Scientist: This site is a chemical patchwork. Helices offer small greasy footholds between acidic side chains, while basic residues sit close by, so a binder has to pair charges and fill shallow hollows at once. What would make a nanobody better at that? The target is an unannotated protein from an Actinomycetes bacterium, and the sequence may be just one domain of it. Residues are numbered sequentially along each chain, not by an antibody scheme.
Target sequence: MIERIRTQGALGASGYIMMKMNSLVDPEIIDELYAAATAGAKIDLIVRGICCLRPGVPGLSEGIRVRSIVGRFLEHSRIYKFGADPTSAEYLIGSADMMPRNLDRRVEAITPITDPRLCSRLEEILTIELDDDVLAWSLGADGDWSKVPTTRGVDTHATLGQRTRQRSLTS
Starting nanobody sequence: EVQLVESGGGQVETGGSLRLSCQASGSILRLKIMAWFRQRPGKEREFVATILIDDGITTYGSSVKGRFTISRDNAKSTVYLQMNSLKPEDTAVYYCYALRRGIESWGQGTQVTVSS

Co-folded model of the target and the binder:
Amino acid sequence: MIERIRTQGALGASGYIMMKMNSLVDPEIIDELYAAATAGAKIDLIVRGICCLRPGVPGLSEGIRVRSIVGRFLEHSRIYKFGADPTSAEYLIGSADMMPRNLDRRVEAITPITDPRLCSRLEEILTIELDDDVLAWSLGADGDWSKVPTTRGVDTHATLGQRTRQRSLTS
Amino acid sequence: EVQLVESGGGQVETGGSLRLSCQASGSILRLKIMAWFRQRPGKEREFVATILIDDGITTYGSSVKGRFTISRDNAKSTVYLQMNSLKPEDTAVYYCYALRRGIESWGQGTQVTVSS
Repeated sequence: MIERIRTQGALGASGYIMMKMNSLVDPEIIDELYAAATAGAKIDLIVRGICCLRPGVPGLSEGIRVRSIVGRFLEHSRIYKFGADPTSAEYLIGSADMMPRNLDRRVEAITPITDPRLCSRLEEILTIELDDDVLAWSLGADGDWSKVPTTRGVDTHATLGQRTRQRSLTS
Repeated sequence: EVQLVESGGGQVETGGSLRLSCQASGSILRLKIMAWFRQRPGKEREFVATILIDDGITTYGSSVKGRFTISRDNAKSTVYLQMNSLKPEDTAVYYCYALRRGIESWGQGTQVTVSS
């Protein structure tokens, strides 16, 4: 995880990180995300629970945006994307089986996904969750959550459900 | 919880130079990020320069890039801001900043005044 974050930070403005997770509390991961953003990478985080990272702080985390999606469609999934171009980005999924531990370390099993069809589905999920303006809340630099204004009506749960049904009808 | 003490502020004419110092308590090798911020009169605090301690990568605010240089001396636990080609709009209180394990530390600030 940390090495992948550093790799994107080394790309500066060309670096991109997307993470969907339940909680972000690990001080080492948080520090590496700040460092990558400071180096110029863009970082999108979807965090359902506690987020100890402060996004939008000038000079530290201006390139970091944090959202929470209120819904249960994919609440146990952990999805990680490293790289901006969907055709060359690395996608990984995580397990929720080792959190937290009595040694103050979190252990998560992380599996790279290389099947292009699965990567396309992961990209679709992440895109819809970043576009959500019905269920989404945005975290500010002050630590307060505020509702993302609804303008387009993109609902993560409804949109993903509809696309699943469409694929079933055409296959 | 790193203690940070800035020094080197003062008054200088347009086109002049100043070097700010920020001494940290303990070794800066344990820190992740050190940075300089400034607050100009009537403005919000703004980013000036950052150094990543692990690899020495530096980043600058657009208004100071090419004129200011951030550097460090690990043995003295000190970070510097070399300010060249100073302009009246660089007049501000300059703050040192450090980050380790999600904990932010700020210095008390040092005044820089650039006269026309």

Colleague: On the target, D31, E32 and E28 supply negative charge, and R6 and R54 positive charge. P27, I30, Y34, A35 and T38 offer surfaces to pack on. In the starting model, the binder's K32 pairs with E32, R101 with E28 and E104 with R54, while I33, L52 and L99 supply greasy contact. All of this is computed: a structure prediction model's score for the interface, not a lab assay, decides whether an edit counts as better or worse.

Scientist: Trial 1 is R100K, in the binder's CDR3. How does this edit affect the favourability of binding?

Colleague: It is predicted to leave it about the same, so R100 stays in the best design so far. R100 only grazes the target's D31, and K100 does likewise. Both side chains are positively charged, so the swap probably changes little at the edge of the contact.

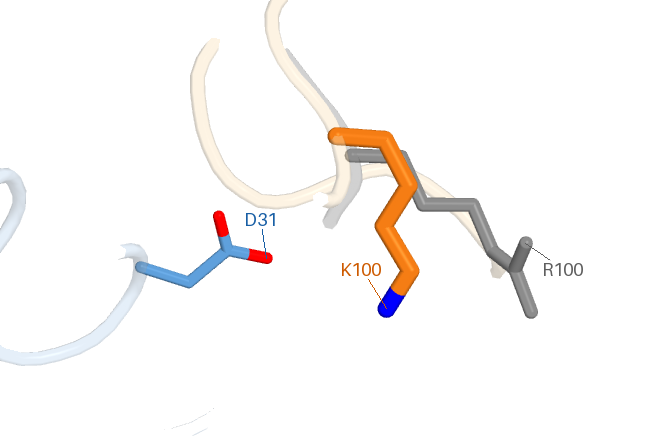
R100K in close-up, with the old side chain in gray, the new one in orange and the target's D31 in blue. Only one of the repeated predictions is pictured each time, with dashes for its possible hydrogen bonds; some don't hold up in repeat predictions, and the text doesn't count them.

Scientist: Trial 2 is G102T, also in CDR3. If this variant were built, would it beat the best design so far?

Colleague: Most likely yes, by the prediction, and T102 is carried forward. G102 meets the target through a hydrogen bond from its own backbone to D31. T102 keeps that bond and also packs against P27 and I30. Glycine has no side chain, so the gain plausibly comes from threonine covering some of that greasy surface.

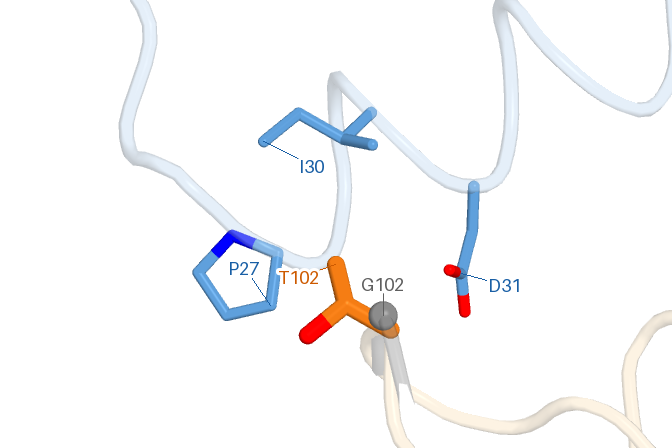
G102T in close-up, with the target's P27, I30 and D31.

Scientist: Trial 3 is E104N, near the end of CDR3. What is the consequence for binding?

Colleague: Strongly reduced binding, as modelled, so E104 stays. E104 forms a salt bridge with the target's R54. Asparagine is similar in shape but carries no charge, and the model no longer settles on a reliable placement for the binder. The likely reason is that R54 loses its negatively charged partner.

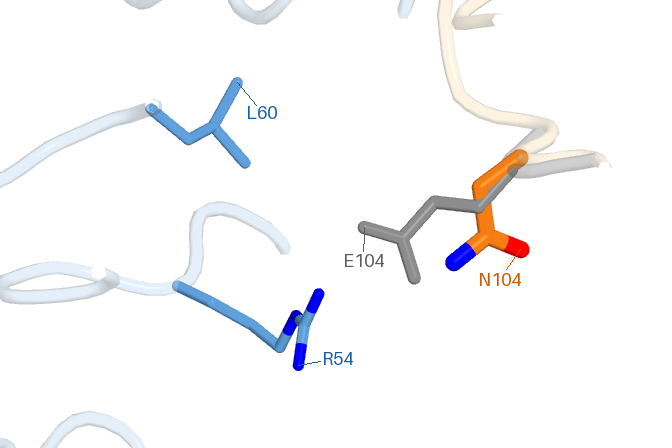
E104N laid onto the earlier design's pose, with the target's R54 and L60.

Scientist: Trial 4 is L52H, in CDR2. Quick question: does it make the nanobody bind better?

Colleague: No, the prediction is that it binds much worse, and L52 is kept. L52 packs on A35 and T38 of the target, a small and largely greasy spot. With H52, the model finds no dependable arrangement of the two proteins. Histidine is more polar than leucine, so it is probably a poor match for that surface.

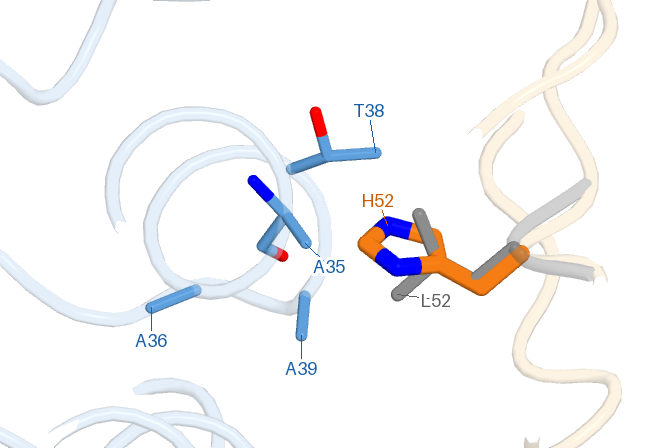
L52H laid onto the earlier design's pose, with the target's A35, A36, T38 and A39.

Scientist: Trial 5 is K32R, in CDR1. Would you class its effect as increased, decreased or unchanged binding?

Colleague: Increased, on the computed ranking, and R32 joins T102 in the best design so far. K32 already makes a salt bridge with E32 and packs on D31 and E32, despite lying near the like-charged R6. R32 keeps all of that and reaches A35 as well. Arginine is the larger side chain, which may let it hold the acidic pair while covering more of the helix.

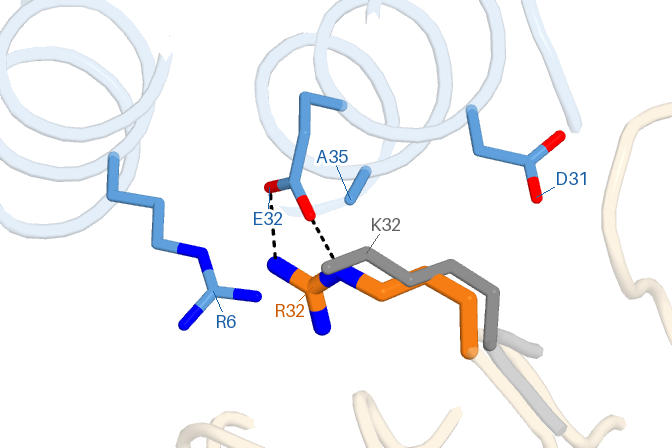
K32R in close-up, with the target's R6, D31, E32 and A35.

Scientist: Trial 6 is I33M, next door in CDR1. What outcome would you anticipate?

Colleague: A steep decline is expected, so I33 remains. I33 packs on both Y34 and A35 of the target, while M33 keeps only the Y34 contact. Methionine is longer and more flexible than isoleucine, so it may fill this spot less snugly. Still, one lost contact looks small beside so large a predicted drop, and the contacts don't account for all of it.

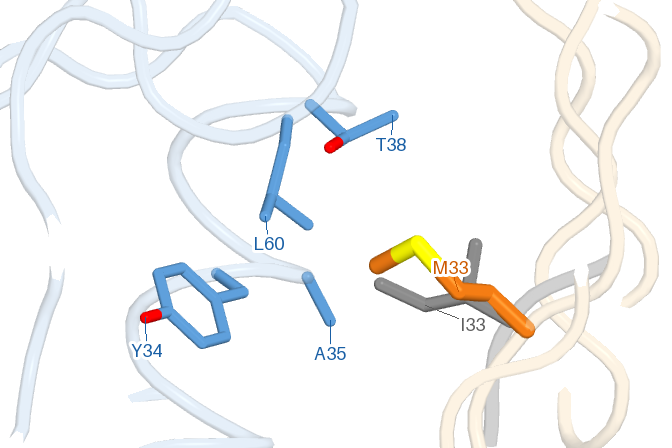
I33M in close-up, with the target's Y34, A35, T38 and L60.

Scientist: Trial 7 goes back to the CDR1 position that now holds arginine: R32Y. Does binding become more or less favourable?

Colleague: Much less favourable, according to the model, and R32 stays. R32 has its salt bridge with E32 and its packing on D31, E32 and A35. For Y32 there is no trustworthy pose to read contacts from. Tyrosine can pack, but it has no positive charge, so the acidic pair probably goes unanswered. Moving away from R6, a like charge, evidently doesn't make up for that in the prediction.

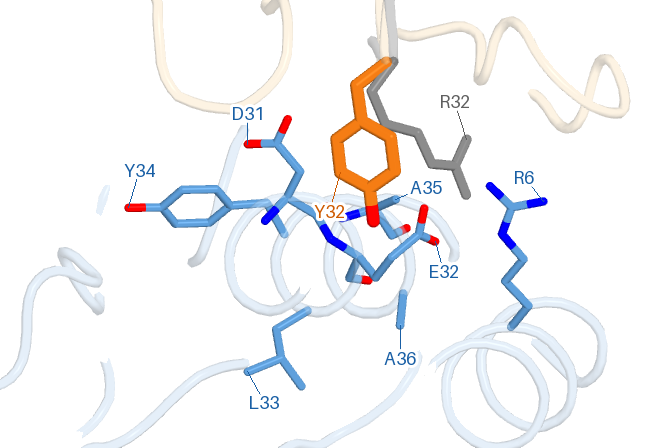
R32Y laid onto the earlier design's pose, with the target's R6, D31, E32, L33, Y34, A35 and A36.

Scientist: Trial 8 returns to CDR2 with L52R. Would this variant, if made, outdo the best design so far?

Colleague: Probably not; it is predicted to fall far short, and L52 stays. In the current model, L52 packs on the target's A35. R52 leaves the model without a binding arrangement it can trust. A long, charged side chain is likely to be unwelcome where leucine meets a small greasy residue.

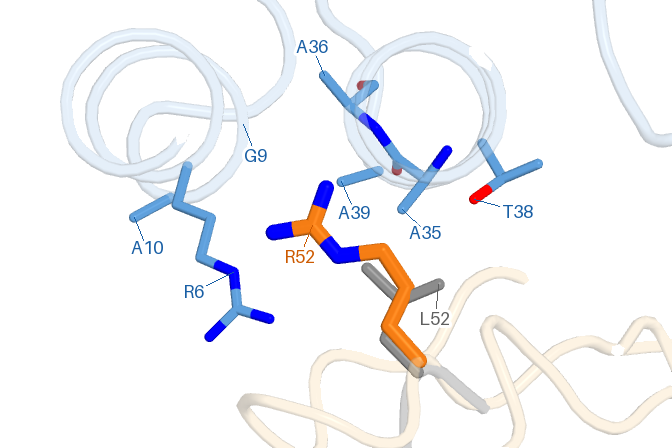
L52R laid onto the earlier design's pose, with the target's R6, G9, A10, A35, A36, T38 and A39.

Scientist: Trial 9 is D55N, further along CDR2. How would you sum up its effect?

Colleague: Reduced binding is the prediction, so D55 is retained. D55 only just reaches the target's R6, and N55 has no steady contact at all. The edit removes a negative charge near a positive one, which may weaken a mild attraction. The neighbouring D54 also no longer sits close to E32, but losing a like-charge approach shouldn't hurt by itself, so the explanation is partial.

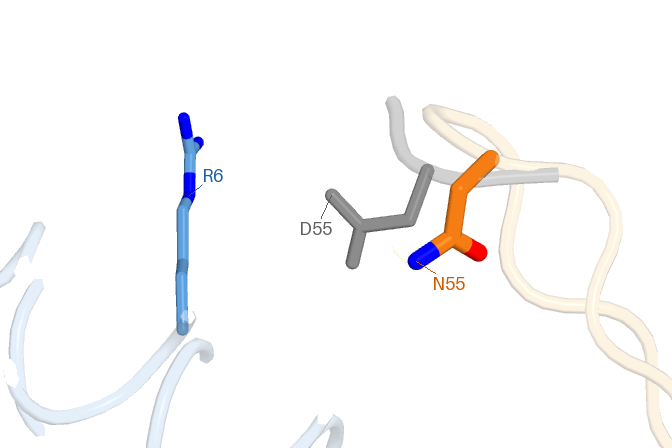
D55N in close-up, with the target's R6.

Scientist: Trial 10 is L52W, a greasy replacement this time. Does the binder hold the target better with it?

Colleague: No, it is expected to hold much worse, and L52 is kept again. Leucine's packing on A35 gives way to a model with no settled placement. Tryptophan is greasy enough but far bulkier, so it probably doesn't fit the space. Alongside L52H and L52R, this suggests that the position needs both leucine's greasiness and its modest size.

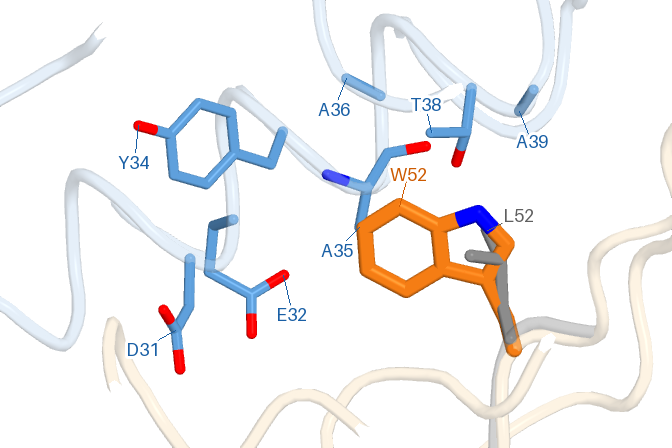
L52W laid onto the earlier design's pose, with the target's D31, E32, Y34, A35, A36, T38 and A39.

Scientist: Trial 11 is T102G, which undoes an earlier CDR3 edit now that R32 is in place. Increased, decreased or unchanged?

Colleague: Decreased, by the prediction, so T102 stays. The backbone hydrogen bond to D31 survives in G102, but the packing on P27 and I30 disappears. That mirrors the earlier edit in reverse, and the same inference fits: the threonine side chain is worth having here.

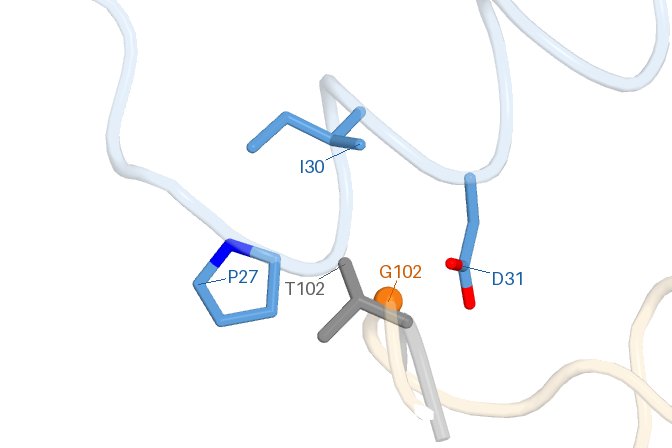
T102G in close-up, with the target's P27, I30 and D31.

Scientist: Trial 12 is D54Y, in CDR2. What would you expect binding to do?

Colleague: A decline is predicted, and D54 remains. In the best design so far, D54 packs on the target's R6 and forms a salt bridge with it, though it also lies near the like-charged E32. Y54 still packs on R6 but can't make the salt bridge. Losing that charge pairing probably costs more than easing the repulsion from E32 returns.

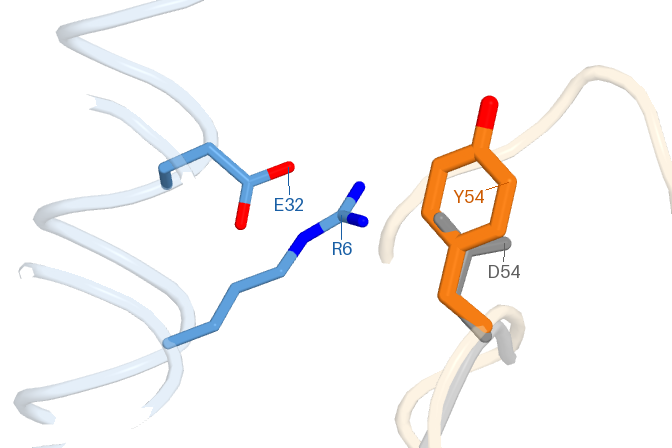
D54Y in close-up, with the target's R6 and E32.

Scientist: Trial 13 is T50Y, at the start of CDR2. Which way does the favourability of binding move?

Colleague: Sharply down, as computed, so T50 is kept. T50 makes only light contact with T38 and G59 of the target, yet Y50 leaves the model with no pose worth trusting. Tyrosine is much larger than threonine, so crowding is a reasonable guess, though such slight contacts can't confirm it.

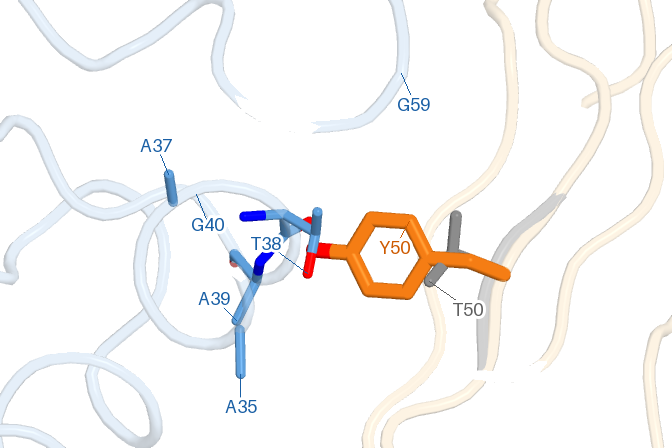
T50Y laid onto the earlier design's pose, with the target's A35, A37, T38, A39, G40 and G59.

Scientist: Trial 14 tries T50Q, polar like threonine but longer. Would it be expected to beat the best design so far?

Colleague: Probably not; the model puts it far behind, and T50 stays. The same light touches on T38 and G59 are replaced by an unreliable pose. Since glutamine keeps the polarity and still fails in the prediction, extra length is the likelier problem, which also fits T50Y.

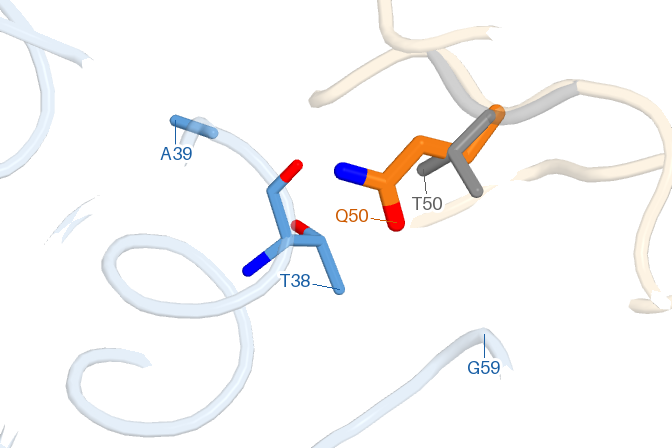
T50Q laid onto the earlier design's pose, with the target's T38, A39 and G59.

Scientist: Trial 15 is D54F, back at the CDR2 aspartate. What does it do to binding?

Colleague: It greatly reduces it in the prediction, so D54 stays. D54's salt bridge with R6 has no counterpart, because phenylalanine is uncharged, and the model doesn't commit to a pose. D54Y loses the same charge and also ranks lower, so the missing negative charge is a plausible common cause. The contacts don't say why phenylalanine fares worse than tyrosine.

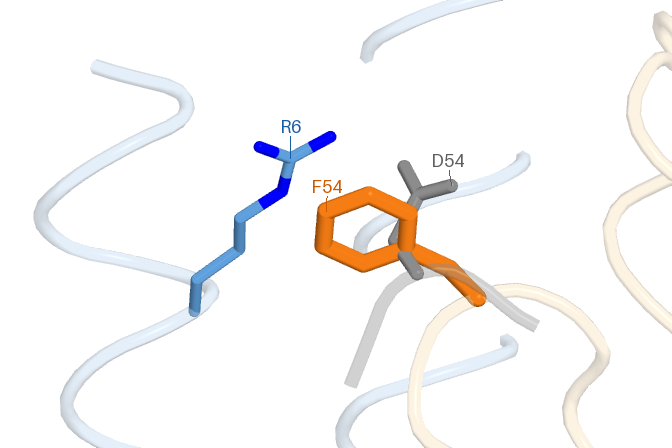
D54F in close-up, with the target's R6.

Scientist: Trial 16 is R101L, in CDR3. Quick one: is the nanobody better off with it?

Colleague: Yes, predicted binding goes up, and L101 is carried forward. R101 packs on P27, pairs its charge with E28 and makes a backbone hydrogen bond to D31. L101 gives up the salt bridge but keeps the backbone bond and packs on both P27 and E28. Greasy contact beside the proline may simply be worth more here than that particular charge pair.

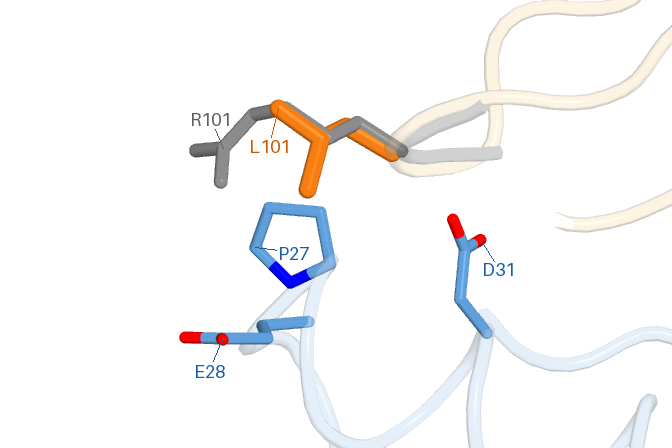
R101L in close-up, with the target's P27, E28 and D31.

Scientist: Trial 17 is T102G once more, now beside L101. How would you class it?

Colleague: Decreased binding is again the prediction, so T102 stays. G102 retains the backbone hydrogen bond to D31 and loses the packing on P27 and I30, just as it does beside R101. Threonine's advantage therefore seems not to depend on which of those two neighbours it has.

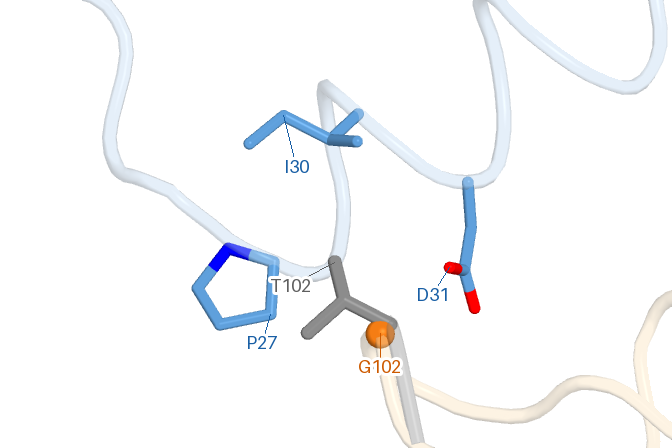
T102G in close-up, with the target's P27, I30 and D31.

Scientist: So which design comes out on top overall?

Colleague: The one carrying K32R/R101L/G102T, which is predicted to be far better than the start. Confidence in its modelled interface is moderate, and whether it really binds is unknown.
Final nanobody sequence: EVQLVESGGGQVETGGSLRLSCQASGSILRLRIMAWFRQRPGKEREFVATILIDDGITTYGSSVKGRFTISRDNAKSTVYLQMNSLKPEDTAVYYCYALRLTIESWGQGTQVTVSS

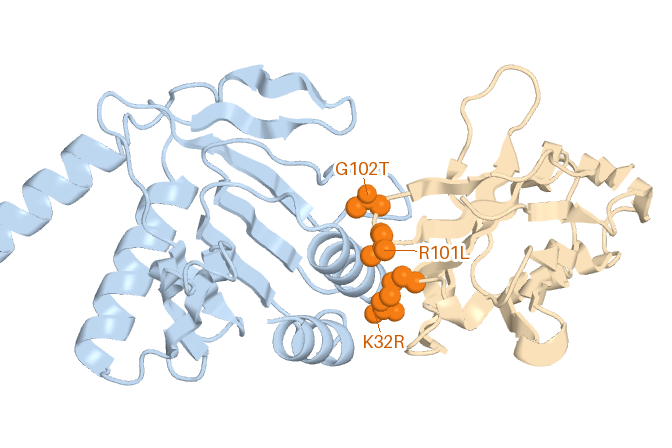
The whole final complex, with the target in pale blue, the binder in pale orange and the side chains that differ from the start as orange spheres.

Scientist: What does this target want from a binder, then?

Colleague: The predictions favor charge where it has a clear partner. At position 32 that means a positive side chain facing D31 and E32, with arginine ahead of lysine. Position 54 calls for a negative one facing R6, and position 104 for a negative one facing R54. D55 also seems worth keeping, though its contact is faint.

Between those charges, they favor greasy side chains of the right size. Leucine at 52 sits against A35, where polar, charged and oversized replacements all fare badly. Isoleucine at 33 covers Y34 and A35 better than methionine. In CDR3, leucine at 101 and threonine at 102 pack around P27, while the backbone there holds on to D31. Position 50 should stay small, although its light contacts don't explain why so firmly.

What to avoid is bulk at 50 or 52 and the loss of charge at 32, 54 or 104. Nor is every salt bridge worth protecting: the one to E28 gives way to greasy packing with a predicted gain.